Q: The target is UPF0122 protein AB8B22_01685, or possibly one domain of it, with this sequence: MNKLEKLEDFLRHSILFLYYGELFSKKQREYLELYFEENSSFSEIAKKYKITRQAVYDNIKRGIKQLDEYEEKLKIFEKEKELKNKLLFLKSNFTLENLEKIIKEFDYDENLE

The binder is a nanobody that starts as: QVQLQESGGGLVQAGGSLRLSCAASGFTFSSSIMGWYRQAPGKEREFVAWILPNGVTLYADSVKGRFTISRDNAKNTVYLQMNSLKPEDTAVYYCARGVFSGGKLIYYWGQGTQVTVSS

Structure prediction before any mutation:
Amino acid sequence: MNKLEKLEDFLRHSILFLYYGELFSKKQREYLELYFEENSSFSEIAKKYKITRQAVYDNIKRGIKQLDEYEEKLKIFEKEKELKNKLLFLKSNFTLENLEKIIKEFDYDENLE
Amino acid sequence: QVQLQESGGGLVQAGGSLRLSCAASGFTFSSSIMGWYRQAPGKEREFVAWILPNGVTLYADSVKGRFTISRDNAKNTVYLQMNSLKPEDTAVYYCARGVFSGGKLIYYWGQGTQVTVSS
């Protein structure tokens, strides 16, 4: 395990990379893929791209910070989890009123036809 | 209710192999983070492996190359194939489900299955 992150943080950022990976430049995404999906060490990445271990560290650190910023601004992971929880509640407690409450969260026009 | 039931533990000679299974219910398995932890007597529970919904895996350094985590979404089951077992792998192995809530990882645990590796 690379020293940059604790296990739990690594898992969280790996999940965020599933949501936001396509927002990175091709080169930046390649570094993050090696880090998250291949679990490559900084030394292995540095050797592959013929750069210093410090340059890899700085690149990955910027990518992680960017993942946190994307989730802070877009909240796709948080909102998807919240919606899943609401749908599970609806599954167990179905009423038309409960369904309409969930639908309203996706539309600021309250006059649905 | 979340339920995790491990099986496949037992006594094995050093160098041998075992395959652990964890049958899961009470949650959407295919979108879940699943894993294995272990606890030897007198020691803290330690990470062994995680598998993410997209199939990406992560291993503790002590088991990398010897253990393989996998999942079968049709059977709601996660597996741990343990090869080249060593006496230091002796522990109770726990199936784990991870859920992120408020940025914090919340763990759900199975009952555990004993693995004993004799020299």
């Amino acid at each position: 395990m690379n020293k940059l992150e604790k296990l739990e943080d690594f898992l969280r950022h790996s999940i965020l990379f599933l949501y936001y990976g396509e927002l990175f430049s091709k080169k930046q995404r390649e570094y993050l893929e090696l880090y998250f999906e291949e679990n490559s060490s900084f030394s292995e990445i540095a050797k592959k791209y013929k750069i210093t271990r410090q340059a890899v560290y700085d690149n990955i650190k910027r990518g992680i910070k960017q993942l946190d910023e994307y989730e802070e601004k877009l909240k796709i992971f948080e909102k998807e989890k919240e919606l899943k929880n609401k749908l599970l509640f609806l599954k167990s407690n179905f009423t038309l009123e409960n369904l309409e409450k969930i639908i309203k969260e996706f539309d600021y026009d309250e006059n649905l036809e | 209710q979340v339920q995790l039931q491990e099986s496949g533990g037992g006594l094995v000679q050093a160098g041998g192999s075992l395959r652990l299974s964890c049958a899961a219910s009470g949650f959407t398995f295919s979108s879940s983070i699943m894993g294995w932890y272990r606890q030897a007597p007198g020691k803290e529970r330690e990470f062994v492996a995680w598998i993410l919904p997209n199939g990406v895996t992560l291993y503790a350094d002590s088991v990398k190359g010897r253990f393989t985590i996998s999942r079968d979404n049709a059977k709601n089951t996660v597996y741990l194939q343990m090869n080249s077992l060593k006496p230091e792998d002796t522990a109770v192995y726990y199936c784990a489900r991870g859920v992120f809530s408020g940025g914090k990882l919340i763990y759900y645990w199975g009952q555990g299955t004993q693995v004993t590796v004799s020299s």

How does it sit on the target?

A: It lies mainly against the target helix running through Leu7, Leu11 and Ile15, which meet the binder's framework Phe47, CDR2 Trp50 and CDR1 Ile33, respectively. CDR3 reaches the same helix, along with target Phe77 and Lys81. Numbering is sequential along each chain. All structures and outcomes here are computed predictions, not measurements. Each variant is built on the best design so far, called the parent, and compared with it.

Q: Phe100 in the binder's CDR3 rests against target Leu11, Arg12 and Phe77, and its backbone hydrogen-bonds to target Lys81. Briefly, what does Phe100→Val do to binding?

A: It greatly impairs predicted binding, and the variant has no reliable placement on the target. Valine is hydrophobic too, but probably too short to span the surface that the ring covers.

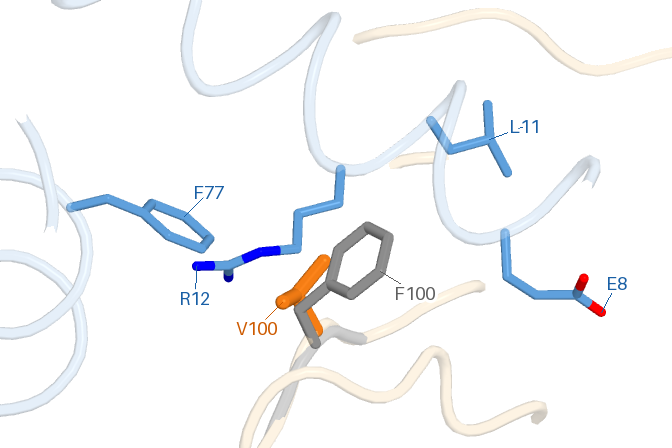
Phe100→Val is laid onto the parent's pose, with the old side chain gray, the new one orange, and target Glu8, Leu11, Arg12 and Phe77 blue. Dashes in these pictures mark polar contacts in a single prediction; some don't hold up in repeat predictions, and the text doesn't count them.

Q: Binder Tyr107, also in CDR3, hydrogen-bonds to target Glu8. How does Tyr107→Phe rate as a modification?

A: Very harmful, most likely, and the prediction gives no trustworthy complex. Only the hydroxyl is removed, which suggests that its bond to the target's carboxylate is an important anchor.

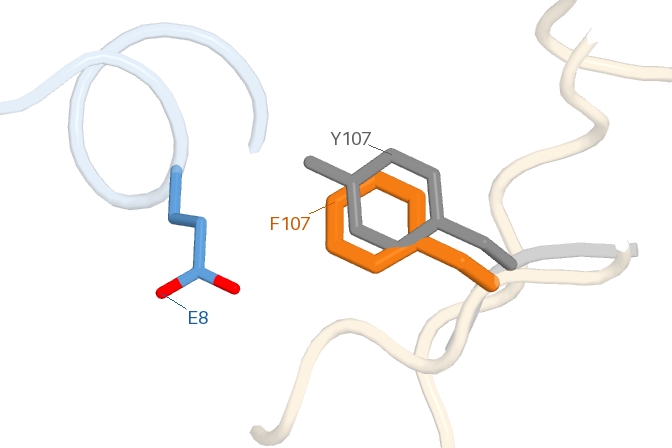
Tyr107→Phe is shown with target Glu8.

Q: Trp50 in the binder's CDR2 lies against target Leu11. Does Trp50→Phe help, hurt or make no difference?

A: It is predicted to hurt badly. The new contacts are uncertain, but a single ring may cover too little of this hydrophobic stretch of helix.

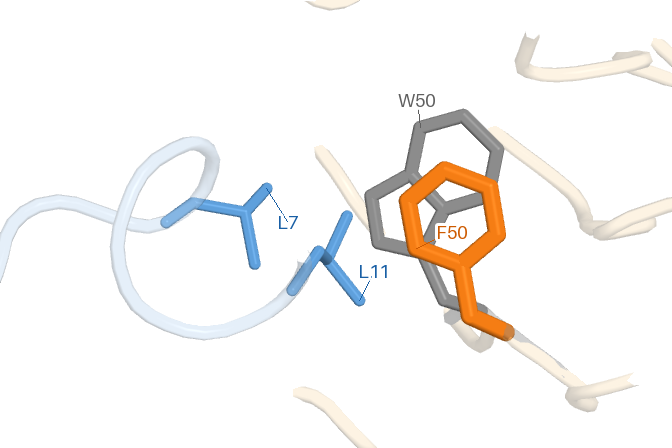
Trp50→Phe is shown with target Leu7 and Leu11.

Q: In CDR3, binder Ser101 only grazes target Lys81, while binder Tyr107 bonds to target Glu8. Does a variant with Ser101→Gln and Tyr107→Asn gain or lose predicted affinity?

A: It is expected to lose a great deal, and no clear binding arrangement emerges. Asparagine may be too short to reach target Glu8, although the effects of the two changes cannot be separated.

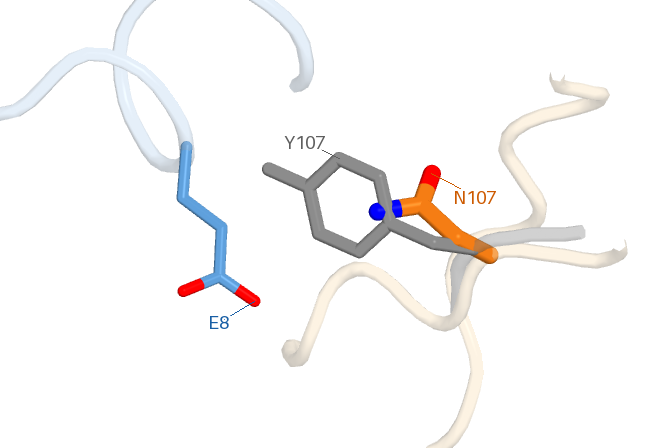
Tyr107→Asn is shown with target Glu8.

Q: Binder Asn54 in CDR2 touches target Leu18. What does Asn54→Val do to binding?

A: It sharply impairs modelled binding, leaving the docking unresolved. Valine might seem a good partner for leucine, but this position lies between the binder's Pro53 and Gly55, in a likely turn. Asparagine may allow a backbone shape there that valine resists.

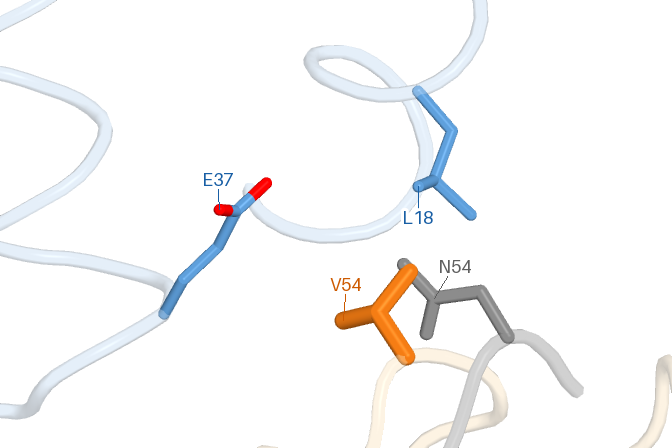
Asn54→Val is shown with target Leu18 and Glu37.

Q: Binder Leu58 in CDR2 sits against target Phe10. How would you rate Leu58→Phe?

A: Harmful, most likely, though the predicted setback is smaller than those so far. With no dependable structure, the cause is unclear. A rigid ring may fit less easily than leucine beside target Phe10.

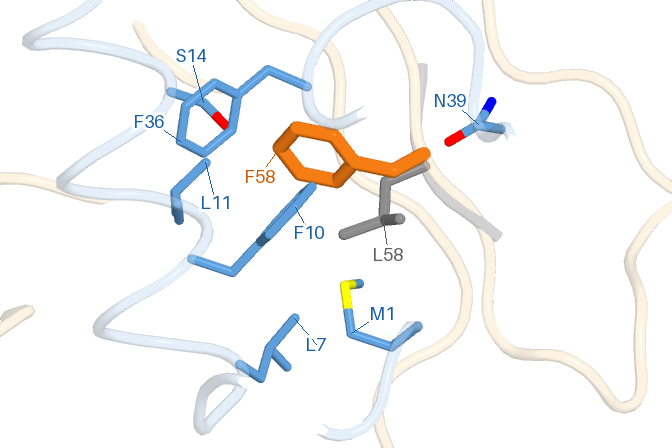
Leu58→Phe is shown with target residues including Leu7, Phe10, Phe36 and Asn39.

Q: Back at binder Asn54, next to target Leu18, does Asn54→Ile help, hurt or leave things level?

A: It hurts severely in the prediction, which again fails to settle on a complex. Isoleucine and valine both branch close to the backbone and lack an amide, so the loop may depend on asparagine's shape or polarity.

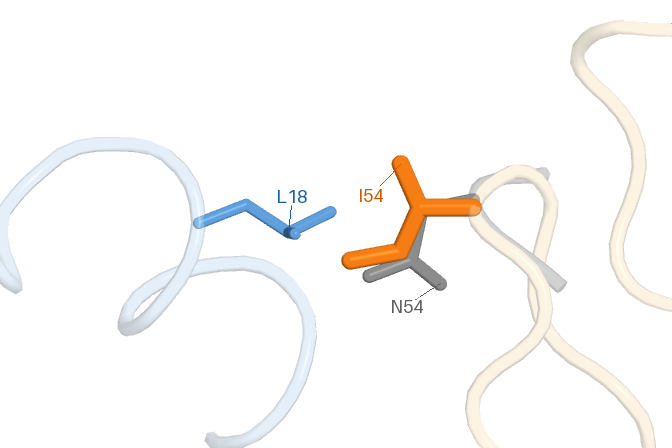
Asn54→Ile is shown with target Leu18.

Q: Phe100→Leu replaces the binder ring that meets target Leu11, Arg12 and Phe77. Is computed affinity gained or lost?

A: Much of the computed affinity is lost, and the binder's position becomes uncertain. Leucine reaches farther than valine yet also fares poorly, which points to a need for a broad aromatic face.

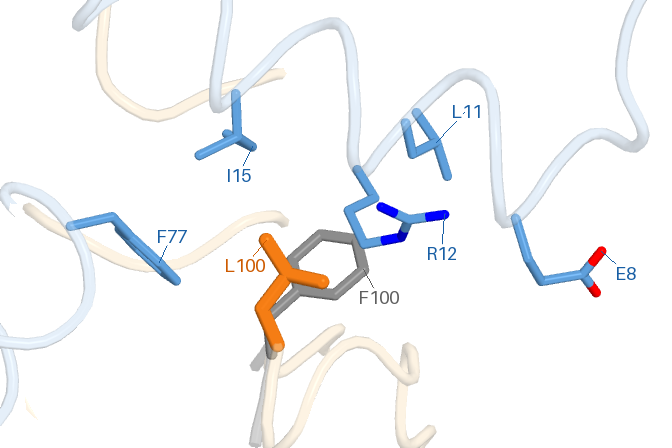
Phe100→Leu is shown with target Glu8, Leu11, Arg12, Ile15 and Phe77.

Q: Briefly, what about Trp50→Tyr, where the binder meets target Leu11?

A: It strongly impairs predicted binding, with no contacts firm enough to describe. Neither single-ring replacement stands in for tryptophan, so the larger indole probably matters.

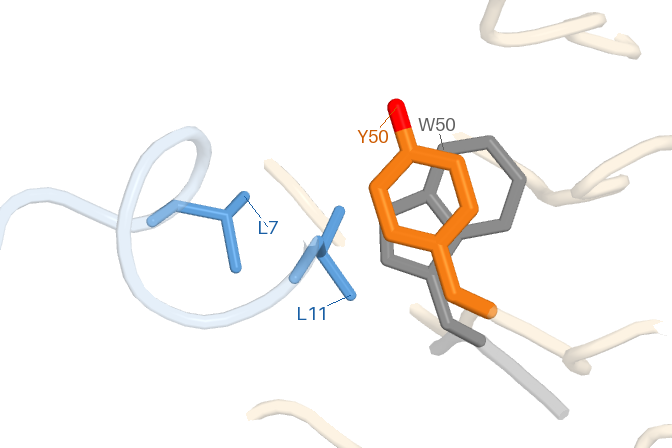
Trp50→Tyr is shown with target Leu7 and Leu11.

Q: In CDR3, binder Leu105 leans on target Glu8 and Leu11, and binder Ser101 skims target Lys81. How do Ser101→Gln and Leu105→His rate together?

A: Very harmful, most likely, and the modelled complex is unreliable. Polar histidine may suit target Leu11 poorly. However, the glutamine appears in both paired variants so far and never alone, so it could share the blame.

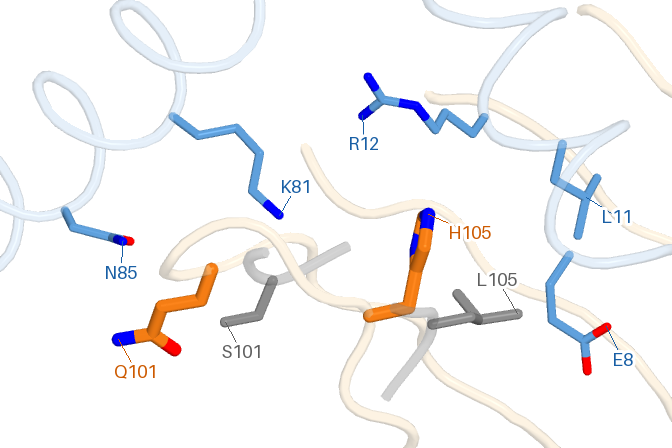
Leu105→His and Ser101→Gln are shown with target Glu8, Leu11, Arg12, Lys81 and Asn85.

Q: Binder Gly103 in CDR3 makes only glancing contact with target Arg12. Does Gly103→Lys help, hurt or do neither?

A: It is predicted to help, and this variant becomes the parent. The lysine lies against target Arg12, and binder Leu58 picks up target Leu7. Lysine and arginine are both positive, so any benefit presumably comes from contact along their hydrocarbon stems, or from a less floppy loop once glycine is gone.

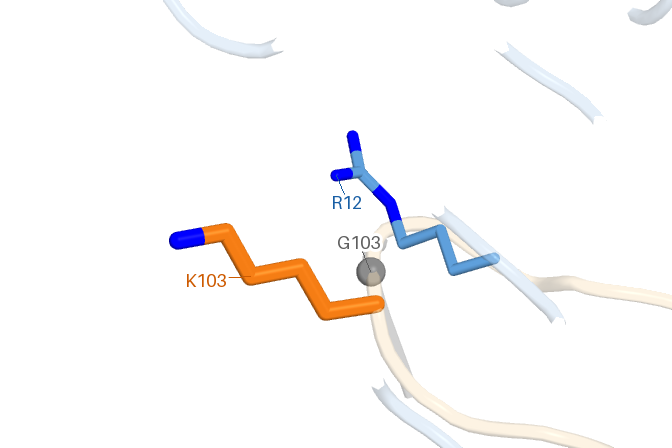
Gly103→Lys is shown with target Arg12.

Q: Binder Met34 in CDR1 has no lasting contact with the target. Does Met34→Phe gain or lose predicted affinity against the new parent?

A: It gains predicted affinity and is carried forward. Phenylalanine makes no consistent target contact either, so the contacts do not explain the result. This position usually faces a nanobody's core, where a ring might steady the binding loops.

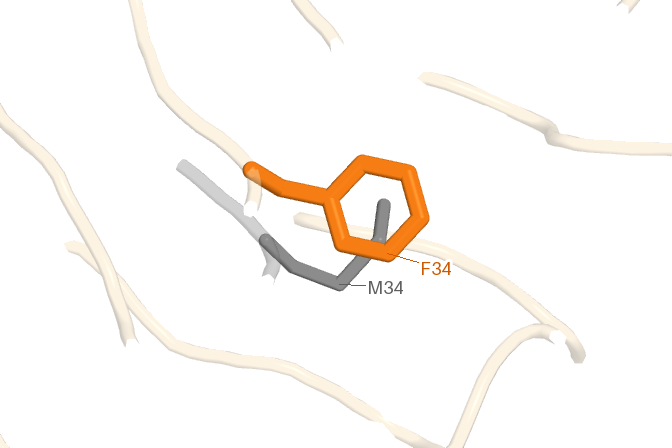
Met34→Phe is shown with no target residue close enough to draw.

Q: Binder Thr28 in CDR1 just brushes target Leu88, as binder Ser101 does target Lys81. What do Thr28→Ile and Ser101→Glu together do to binding?

A: They improve predicted binding, and both join the parent. The glutamate forms a salt bridge with target Lys81, the isoleucine has no persistent target contact, and binder Pro53 now meets target Leu18. Charge pairing is the most visible explanation, but neither change is tested alone.

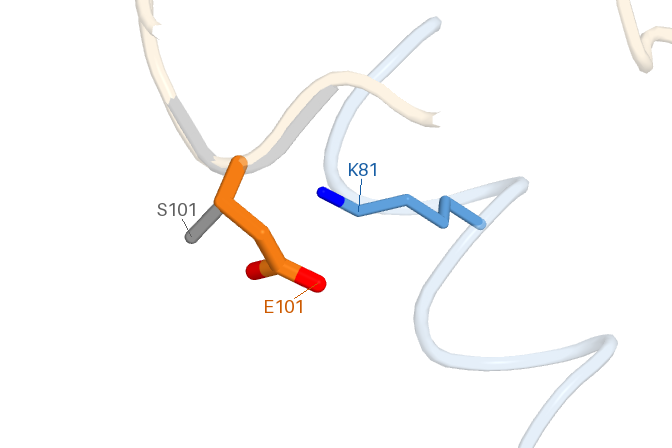
Ser101→Glu is shown with target Lys81.

Q: In this parent, binder Ile33 in CDR1 touches both Leu11 and Ile15 of the target. How does Ile33→Val rate?

A: Harmful, most likely: it is predicted to be worse, so isoleucine stays. Valine keeps target Ile15 but loses target Leu11, while binder Leu58 regains a contact with target Leu7 that the parent lacks. Isoleucine's extra carbon seems to let it bridge two turns of the helix.

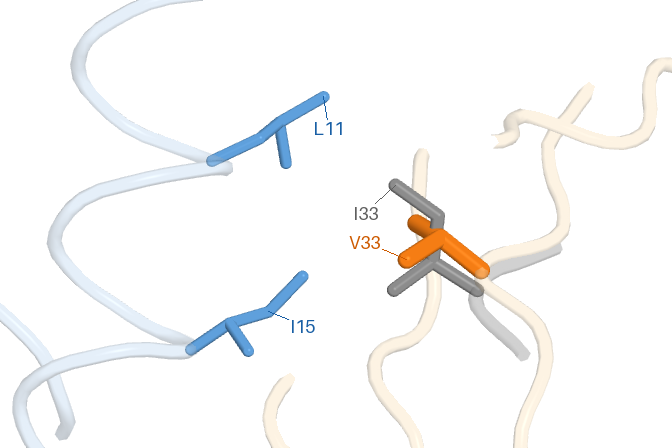
Ile33→Val is shown with target Leu11 and Ile15.

Q: Binder Phe27 in CDR1 rests on target Leu88. Binder Phe100 now covers target Leu11, Arg12, Ile15 and Phe77, keeping its backbone bond to target Lys81. Do Phe27→Leu and Phe100→Gln help, hurt or come out neutral?

A: They are predicted to hurt greatly, leaving no convincing fit, and neither is kept. Polar glutamine probably suits that largely hydrophobic patch poorly, in line with the other replacements of binder Phe100. Losing the CDR1 ring may also contribute.

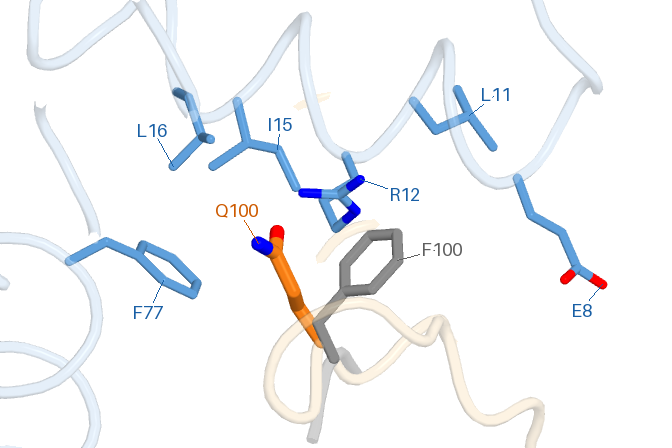
Phe100→Gln is shown with target residues including Leu11, Arg12, Ile15 and Phe77.

Q: Binder Leu58 now contacts target Met1 and Phe10. Does Leu58→His gain or lose modelled affinity?

A: It loses modelled affinity, so the parent stands. Histidine stays against target Phe10 and adds a hydrogen bond to target Asn39. However, the contact with target Met1 goes, as does binder Asp61's hydrogen bond to that residue's backbone. Target Lys84 also trades binder Phe29 for binder Ile28 and Ser31. The new bond apparently cannot offset these shifts, and as with phenylalanine, a ring may fit here less well than leucine.

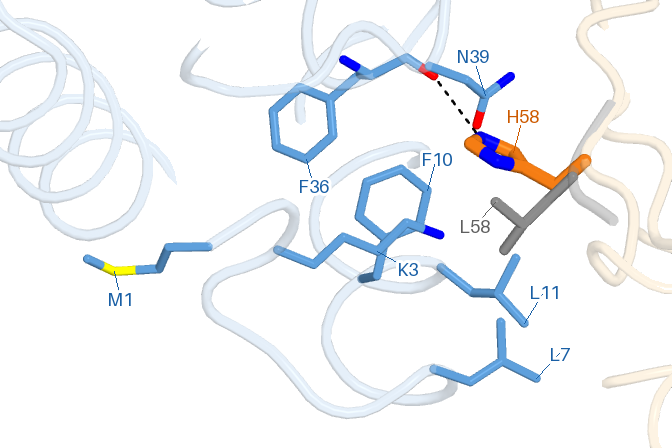
Leu58→His is shown with target residues including Met1, Phe10 and Asn39.

Q: Which design comes out best overall?

A: The one carrying Thr28→Ile, Met34→Phe, Ser101→Glu and Gly103→Lys. It is predicted to be far better than the start, with moderate confidence in its interface.

Its sequence is: QVQLQESGGGLVQAGGSLRLSCAASGFIFSSSIFGWYRQAPGKEREFVAWILPNGVTLYADSVKGRFTISRDNAKNTVYLQMNSLKPEDTAVYYCARGVFEGKKLIYYWGQGTQVTVSS

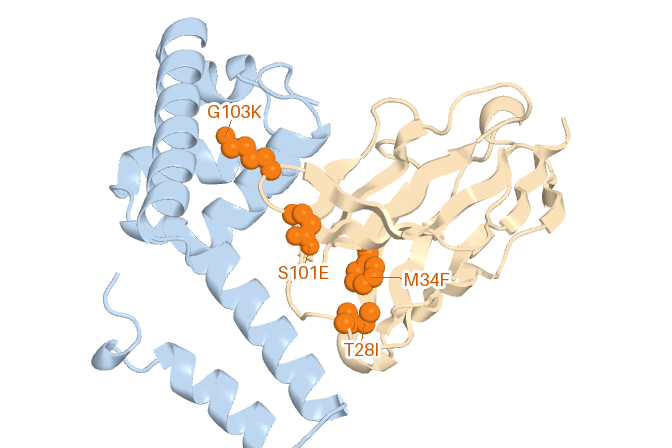
The whole final complex is shown with the target pale blue, the binder pale orange and the side chains that differ from the start as orange spheres.

Q: What does this target want from a binder?

A: The predictions favor close hydrophobic cover of the helix around target Leu11 and Ile15. On the binder, that means phenylalanine at 100, tryptophan at 50 and isoleucine at 33, with leucine at 58 beside target Phe10. They also favor binder Tyr107 for its hydroxyl bond to target Glu8, binder Asn54 in the CDR2 loop, lysine over glycine at binder position 103, and phenylalanine at binder position 34, away from direct contact. Binder Glu101 opposite target Lys81 looks useful, though the evidence for it, as for binder Ile28 and Leu105, comes only from paired changes.

On the binder, the predictions argue against shrinking the side chains at 33, 50 or 100, removing the hydroxyl at 107, placing valine or isoleucine at 54, or putting phenylalanine or histidine at 58.